# Editing a nanobody against a DJ-1/PfpI family protein

Our target was a DJ-1/PfpI family protein from Pseudomonadota bacteria, and the sequence we used may be just one domain of it. The site spanned a helix face, the strands beside it and the surrounding loops. Our binder was a nanobody of 121 residues, numbered here sequentially along its chain, as is the target.

The target sequence: MQLDGKTIAILIAPRGTEDVEFVRPAQALTEAGAKVVAVSLEAGTAETVNQDLDPGSRHPVDATVSDVSASGFDGLVIPGGTVGADKIRGSAEAVAFVRGFFEAGKPVAAICHGPWALVEAGVLEGAG

The starting nanobody: EVQLVESGGGLVQAGGSLRLSCAASGRTFSRYVMGWFRQAPGKERTFVARINSGGLFTYYADSVKGRFTISRDNAKNTVYLQMNSLKPEDTAIYYCAADDALRPDLRYDYWGQGTQVTVSS

Backbone model:
């Protein structure tokens, strides 16, 4: 498909990422043929939330930001929203990981509720 | 390193169903993206389905979408392929394969020995 042979990192906070902002982009990228790697600040399992009020789901973390670099990926997805962005900005390793994509000219997309099409368009265009 | 053993193949009539299993041994099964491939007589091996390490995200070849379902049980170190509405062209040796999620591409470094599926009219 359009992303066959591509490997995309998607960031997930250890806790507090809105579940739909992770699941929908991950599902869309997978359905387009990409390998999706869940990257977090901590190893183990990430715990998402639904609508801030309800516990979400548990998702395995594939790699930590200290284990990988932008060179291993064709693109990056950052689930949007206040909680995920705040946790990422508080980590020097996460900031360095994200900066690596910009320095390499690789696509980076931020996600809000529902707009998975922006993720696909950003990855496909590669224009940063 | 992981070792993979497929089972559940056999002879089935067209329109029927069959469920394949792939038992994994070795450490860290939950780190692997798992896939099913198939090879028909005289043909190259082709992709059938893939499932991510957590089991939630799947991808299928167009020829099997809507008929086949990949799933996994990380507690049992097993991946499954449910095959419904089988057609004679689904006849092949089916292989289970594992790809390290941390690698930058889909390499599928580990393969099972295969299980034969034969669909008769």
């Amino acid at each position: 498909m359009q992303l066959d042979g591509k490997t995309i990192a998607i960031l997930i906070a250890p806790r507090g990422t809105e579940d739909v902002e992770f699941v929908r982009p991950a599902q869309a990228l997978t359905e387009a043929g990409a390998k999706v790697v869940a990257v977090s600040l901590e190893a183990g399992t990430a715990e998402t939330v639904n609508q801030d009020l309800d516990p979400g789901s548990r998702h395995p973390v594939d790699a930590t930001v200290s284990d990988v670099s932008a060179s291993g990926f064709d693109g990056l997805v950052i689930p949007g929203g206040t909680v995920g962005a705040d946790k990422i900005r508080g980590s020097a390793e996460a900031v360095a990981f994200v900066r690596g994509f910009f320095e390499a000219g690789k696509p980076v997309a931020a996600i809000c509720h529902g707009p998975w099409a922006l993720v696909e368009a950003g990855v496909l265009e590669g224009a940063g | 390193e992981v070792q993979l053993v497929e089972s559940g193949g056999g002879l089935v009539q067209a329109g029927g169903s069959l469920r394949l299993s792939c038992a994994a041994s070795g450490r860290t099964f939950s780190r692997y993206v798992m896939g099913w491939f198939r090879q028909a007589p005289g043909k190259e091996r082709t992709f059938v389905a893939r499932i991510n390490s957590g089991g939630l995200f799947t991808y299928y070849a167009d020829s099997v979408k809507g008929r086949f379902t990949i799933s996994r049980d990380n507690a049992k170190n097993t991946v499954y392929l449910q095959m419904n509405s089988l057609k004679p062209e689904d006849t092949a040796i089916y292989y289970c394969a594992a790809d390290d999620a941390l690698r930058p591409d889909l390499r599928y470094d580990y393969w099972g020995q295969g299980t034969q599926v034969t669909v008769s009219s």

All the structures and binding changes you will meet came from computation, with nothing measured at the bench.

In the starting model, the nanobody's CDR2 lay against the target helix running through F22 to E31. Its CDR3 ran past the target strand carrying K35 and reached toward the target's T7 and G72. A script chose the edits, and each mutant was built on and compared with the best design so far, the current lead.

## CDR3 along the target strand

We began with P104I, which was expected to weaken the complex greatly. The binder's P104 had rested against the target's G72 and made a backbone hydrogen bond to the target's T7. With isoleucine there, the nanobody could not be placed reliably. Proline restricts its own backbone, so the loop may have relied on it for shape.

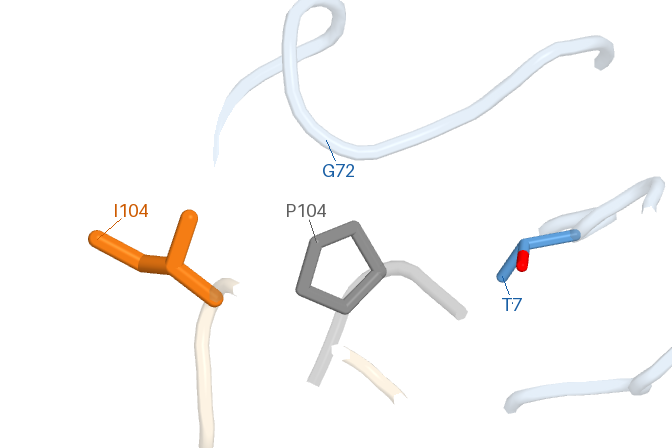
P104I laid onto the earlier pose near the target's T7 and G72, with the old side chain gray, the new one orange and target residues blue. Here and below, any dashes link polar atoms that lie close in one sampled model; only those that persist from model to model count as bonds in the text.

P104M also seemed highly unfavorable to binding in the model. Methionine is unbranched and flexible, yet it too left the binding position uncertain. Branching alone was therefore unlikely to be isoleucine's problem, and we kept the starting design.

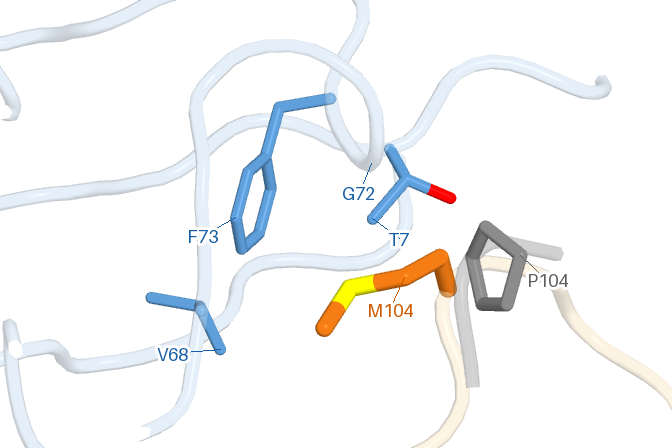
P104M with the target's T7, V68, G72 and F73.

The next mutant combined D99Q, A101T and R103M, and the predicted consequence was much weaker binding. The binder's D99 had formed a salt bridge with the target's K35, and its R103 a backbone hydrogen bond to the same lysine. Its A101 had only grazed the target's K35, V37 and D62. No dependable complex emerged for the mutant. Glutamine lacks the charge for that salt bridge, but we could not assign the loss to any one edit.

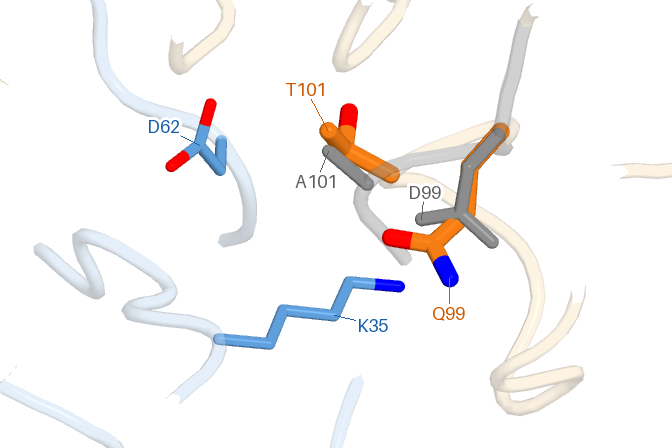
A101T and D99Q laid onto the earlier pose, with the target's K35 and D62.

With D105R, predicted affinity improved. Arginine kept the backbone hydrogen bond that aspartate had made to the target's K35, while over in CDR2 the binder's Y59 lost touch with the target's M1. These contacts did not explain the gain. The target is rich in acidic residues, so reversing the charge may have helped at longer range. This mutant became the current lead.

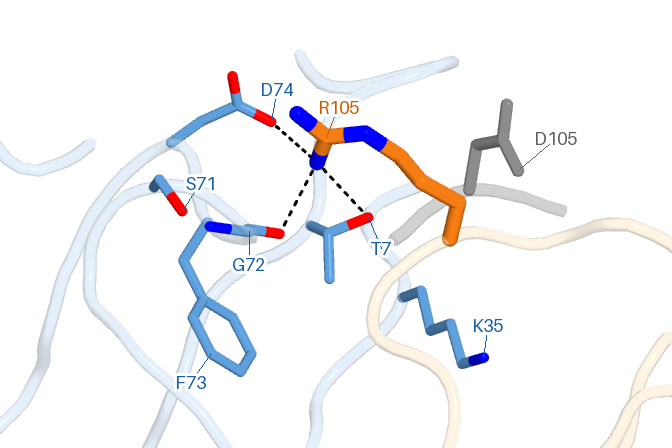
D105R with the target's T7, K35, S71, G72, F73 and D74.

R103P was expected to strengthen the complex further. Position 103 kept its backbone hydrogen bond to the target's K35, and the binder's A101 and P104 now made such bonds too. Proline has no backbone NH to donate, but its carbonyl can still accept a hydrogen bond. Its ring probably held the loop in a shape that presented the backbone well. We carried R103P forward alongside D105R.

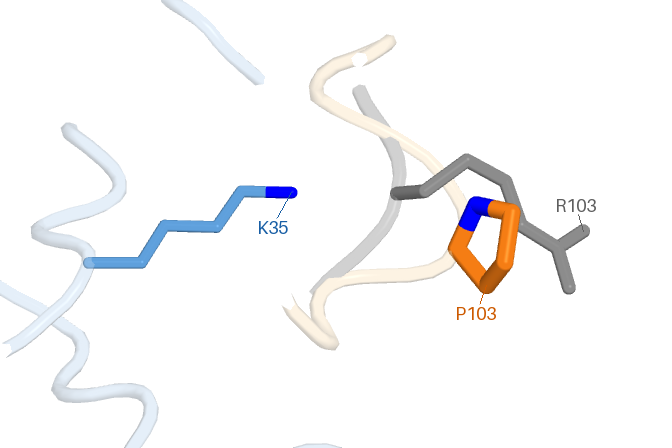
R103P beside the target's K35.

## The helix end and the CDR3 prolines

Placed in the current lead, Y59I seemed inconsequential for predicted binding. The CDR2 tyrosine had lain against the target's T30, E31 and G33. Isoleucine kept T30 and E31 and traded G33 for M1. An aromatic ring was apparently optional at this end of the helix, and the current lead stayed as it was.

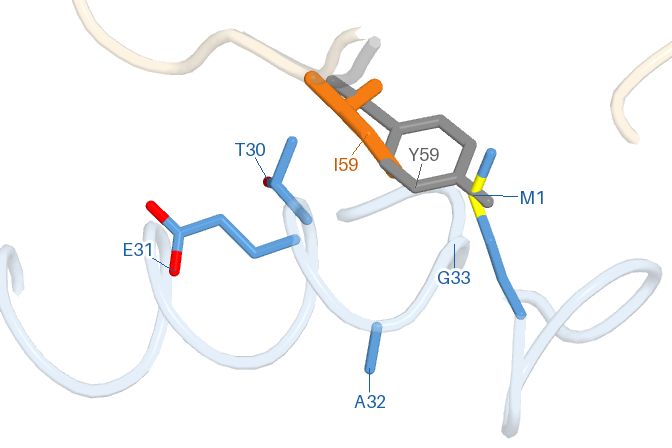
Y59I with the target's M1, T30, E31, A32 and G33.

Back in CDR3, P104Q led to weaker modelled binding. By now the proline had backbone hydrogen bonds to the target's T7 and K35 and nestled against its G72 and F73. Glutamine kept only the K35 bond. Its neighbors shifted as well: the binder's A101 and P103 lost their bonds to that lysine, L102 gained one, and P103 moved against the target's V68 and F73. The loop seemed to have settled less favorably without the ring at 104.

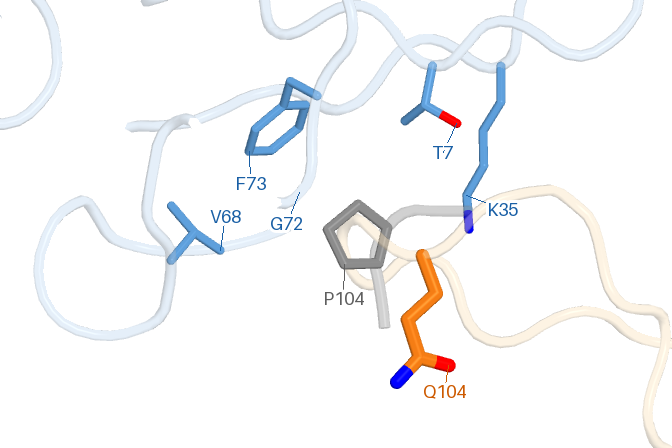
P104Q with the target's T7, K35, V68, G72 and F73.

## CDR2 and the flanks of CDR3

Predicted affinity for G54A was severely compromised. This CDR2 glycine had only brushed the target's P60, and alanine sat against it more fully. Meanwhile, the binder's F57 lost contact with the target's F22. The added methyl may have pushed CDR2 out of place, or the turn may have needed backbone angles that suit only glycine.

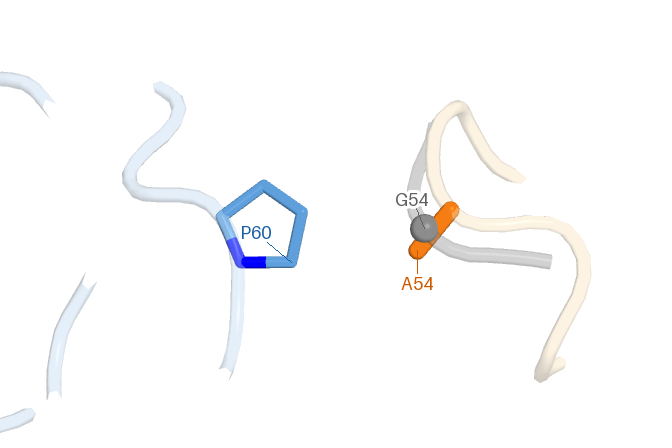
G54A beside the target's P60.

Together, L56V, T58I and L106S were expected to weaken the complex greatly. In CDR2, V56 gave up leucine's contact with the target's V23 and only skimmed Q27. I58 made a backbone hydrogen bond to the target's Q27, which threonine had hardly reached. In CDR3, S106 replaced leucine's packing against the target's K35 with backbone and side-chain hydrogen bonds.

The rest of CDR3 picked up some packing, but the binder's A101 and P103 lost their bonds to the target's K35. The new polar contacts may have been poor payment for two leucines, though no edit was tested alone.

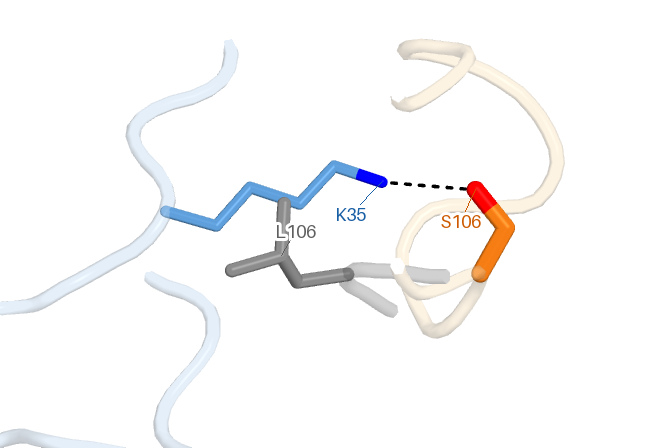
L106S beside the target's K35.

A101Y seemed strongly unfavorable to modelled binding. Alanine had tucked against the target's D62 while bonding through its backbone to the target's K35. Tyrosine spread over the target's K35, V37 and D62, but that backbone bond disappeared, as did the one from the binder's P103. The bulky ring probably kept the loop from lying close to the strand.

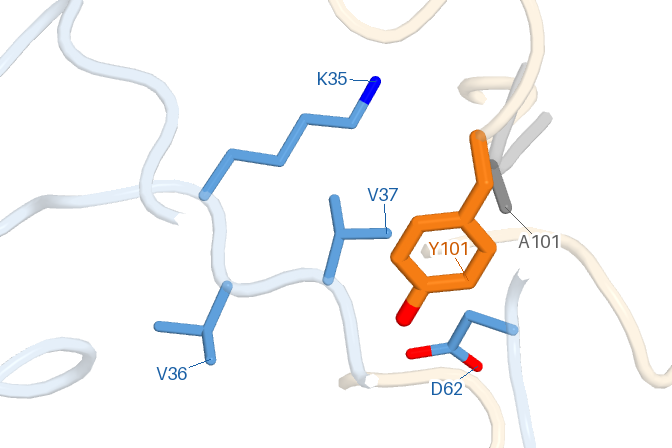
A101Y with the target's K35, V36, V37 and D62.

## The helix face and the patch around target F73

The predicted consequence of F57P was far weaker binding. The binder's F57 had covered the target's F22, V23, A26, Q27 and T30, a largely nonpolar stretch of helix. With proline, the model found no convincing placement. This edit both removed a broad ring and constrained the backbone, and either could have been responsible.

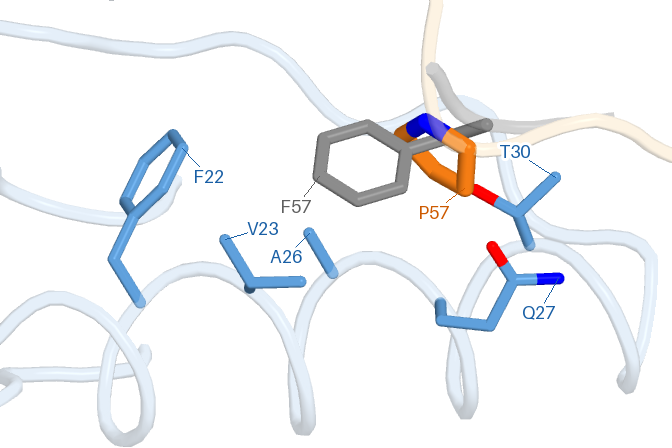
F57P with the target's F22, V23, A26, Q27 and T30.

For P104L, predicted affinity was compromised. Leucine kept proline's backbone bond to the target's T7 and extended its packing from G72 and F73 to V37 and V68. However, it lost the backbone bond to the target's K35. Isoleucine, methionine, glutamine and leucine had now all fallen short here, suggesting that proline's backbone shape mattered more than added surface.

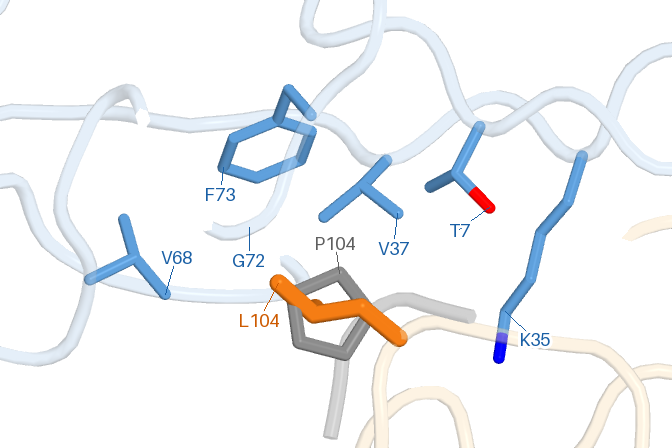
P104L with the target's T7, K35, V37, V68, G72 and F73.

F57I was expected to weaken the complex greatly. Isoleucine is hydrophobic and lacks proline's backbone constraint, yet the nanobody again had no reliable position. Taken with F57P, this suggested that the target helix needed the breadth of the phenylalanine ring.

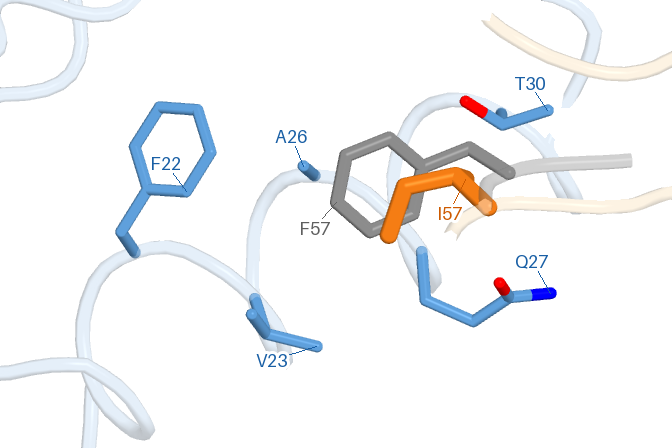
F57I with the target's F22, V23, A26, Q27 and T30.

Next door, L56R seemed unfavorable to predicted binding. Arginine kept leucine's contact with the target's V23, and added a salt bridge to the target's D19 and a hydrogen bond to the target's S57. Why did those not help? The contacts alone could not say, though ordering a long, charged side chain and stripping away its water can cost more than such bonds return.

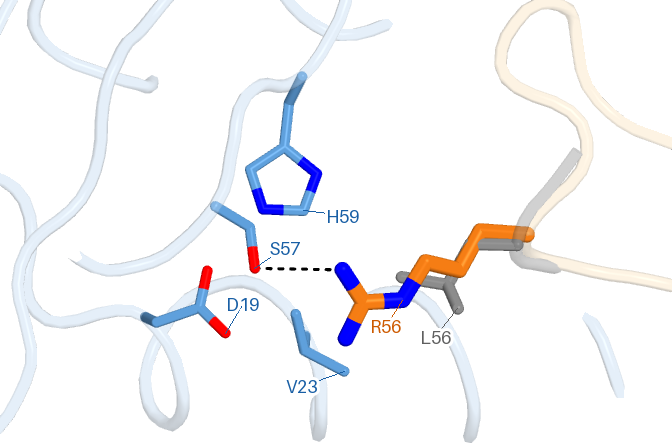
L56R with the target's D19, V23, S57 and H59.

## Across the three loops

We then combined V33T, Y59I and D100K, and the predicted consequence was stronger binding. Position 33, in CDR1, had no consistent target contact as valine or threonine. I59 again exchanged the target's G33 for M1 while keeping T30 and E31. K100 retained aspartate's backbone hydrogen bond to the target's K35.

Y59I alone had made little difference, which pointed toward the other edits or the combination. Lysine might suit an acidic target, but this mutant did not isolate it. All three edits entered the current lead.

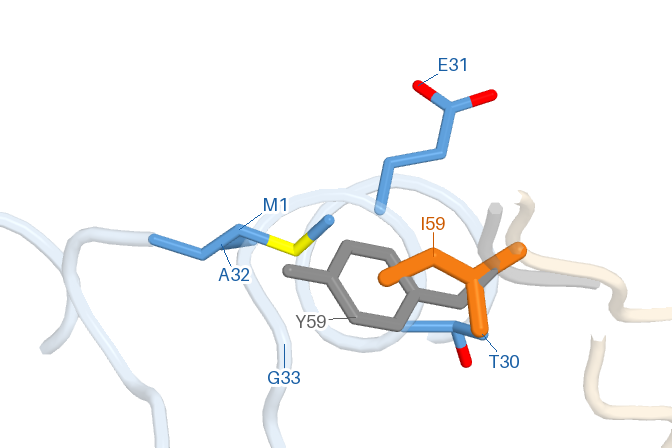
Y59I with the target's M1, T30, E31, A32 and G33.

With K100Y, predicted affinity was compromised. Tyrosine made the same backbone bond to the target's K35 as lysine had, so the contacts offered no explanation. Losing the positive charge was one possible cause, and we kept the lysine.

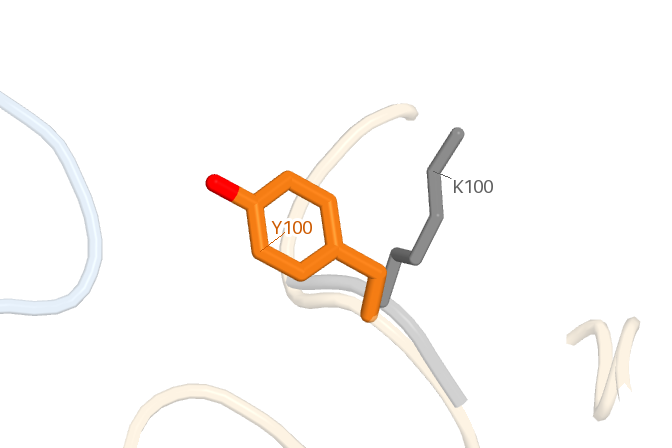
A close-up of K100Y, with no target residue near enough to be drawn.

## The whole interface

The best design carried V33T, Y59I, D100K, R103P and D105R. It was predicted to bind far better than the starting nanobody, and its interface was modelled with confidence.

Its sequence: EVQLVESGGGLVQAGGSLRLSCAASGRTFSRYTMGWFRQAPGKERTFVARINSGGLFTIYADSVKGRFTISRDNAKNTVYLQMNSLKPEDTAIYYCAADKALPPRLRYDYWGQGTQVTVSS

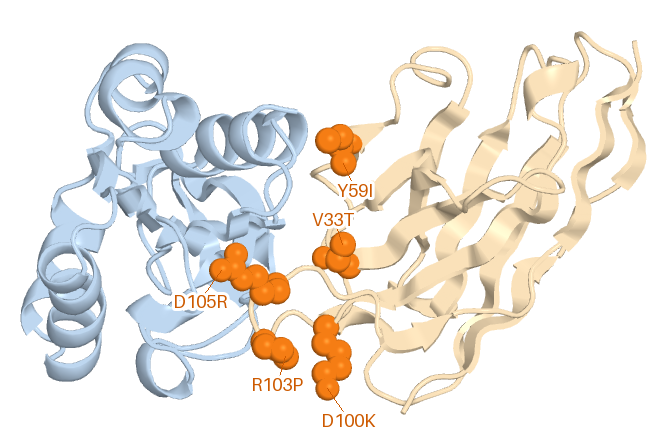
The whole final complex, with the target pale blue, the binder pale orange and the side chains that differ from the start as orange spheres.

So what did this target want? On its helix, the predictions favored a broad aromatic ring at binder position 57, with leucine at 56 against the target's V23 and glycine at 54. Either tyrosine or isoleucine served at 59. The binder's R50 and S53 supplied hydrogen bonds to the target's A34 backbone and D62, although neither was varied.

Along the strand, the predictions favored a CDR3 whose backbone bonded closely to the target's K35, with a small residue at 101 and prolines at 103 and 104. The binder's D99 paired with that lysine, its L106 lay against it, and its L102 met the target's A63 and V68. Arginine was preferred to aspartate at 105, and lysine to tyrosine at 100, perhaps for their charge.

The predictions argued against replacing the binder's F57 or P104, adding bulk at 54 or 101, or putting arginine at 56. Above all, they disfavored gaining side-chain contacts at the expense of CDR3's backbone bonds to the target strand.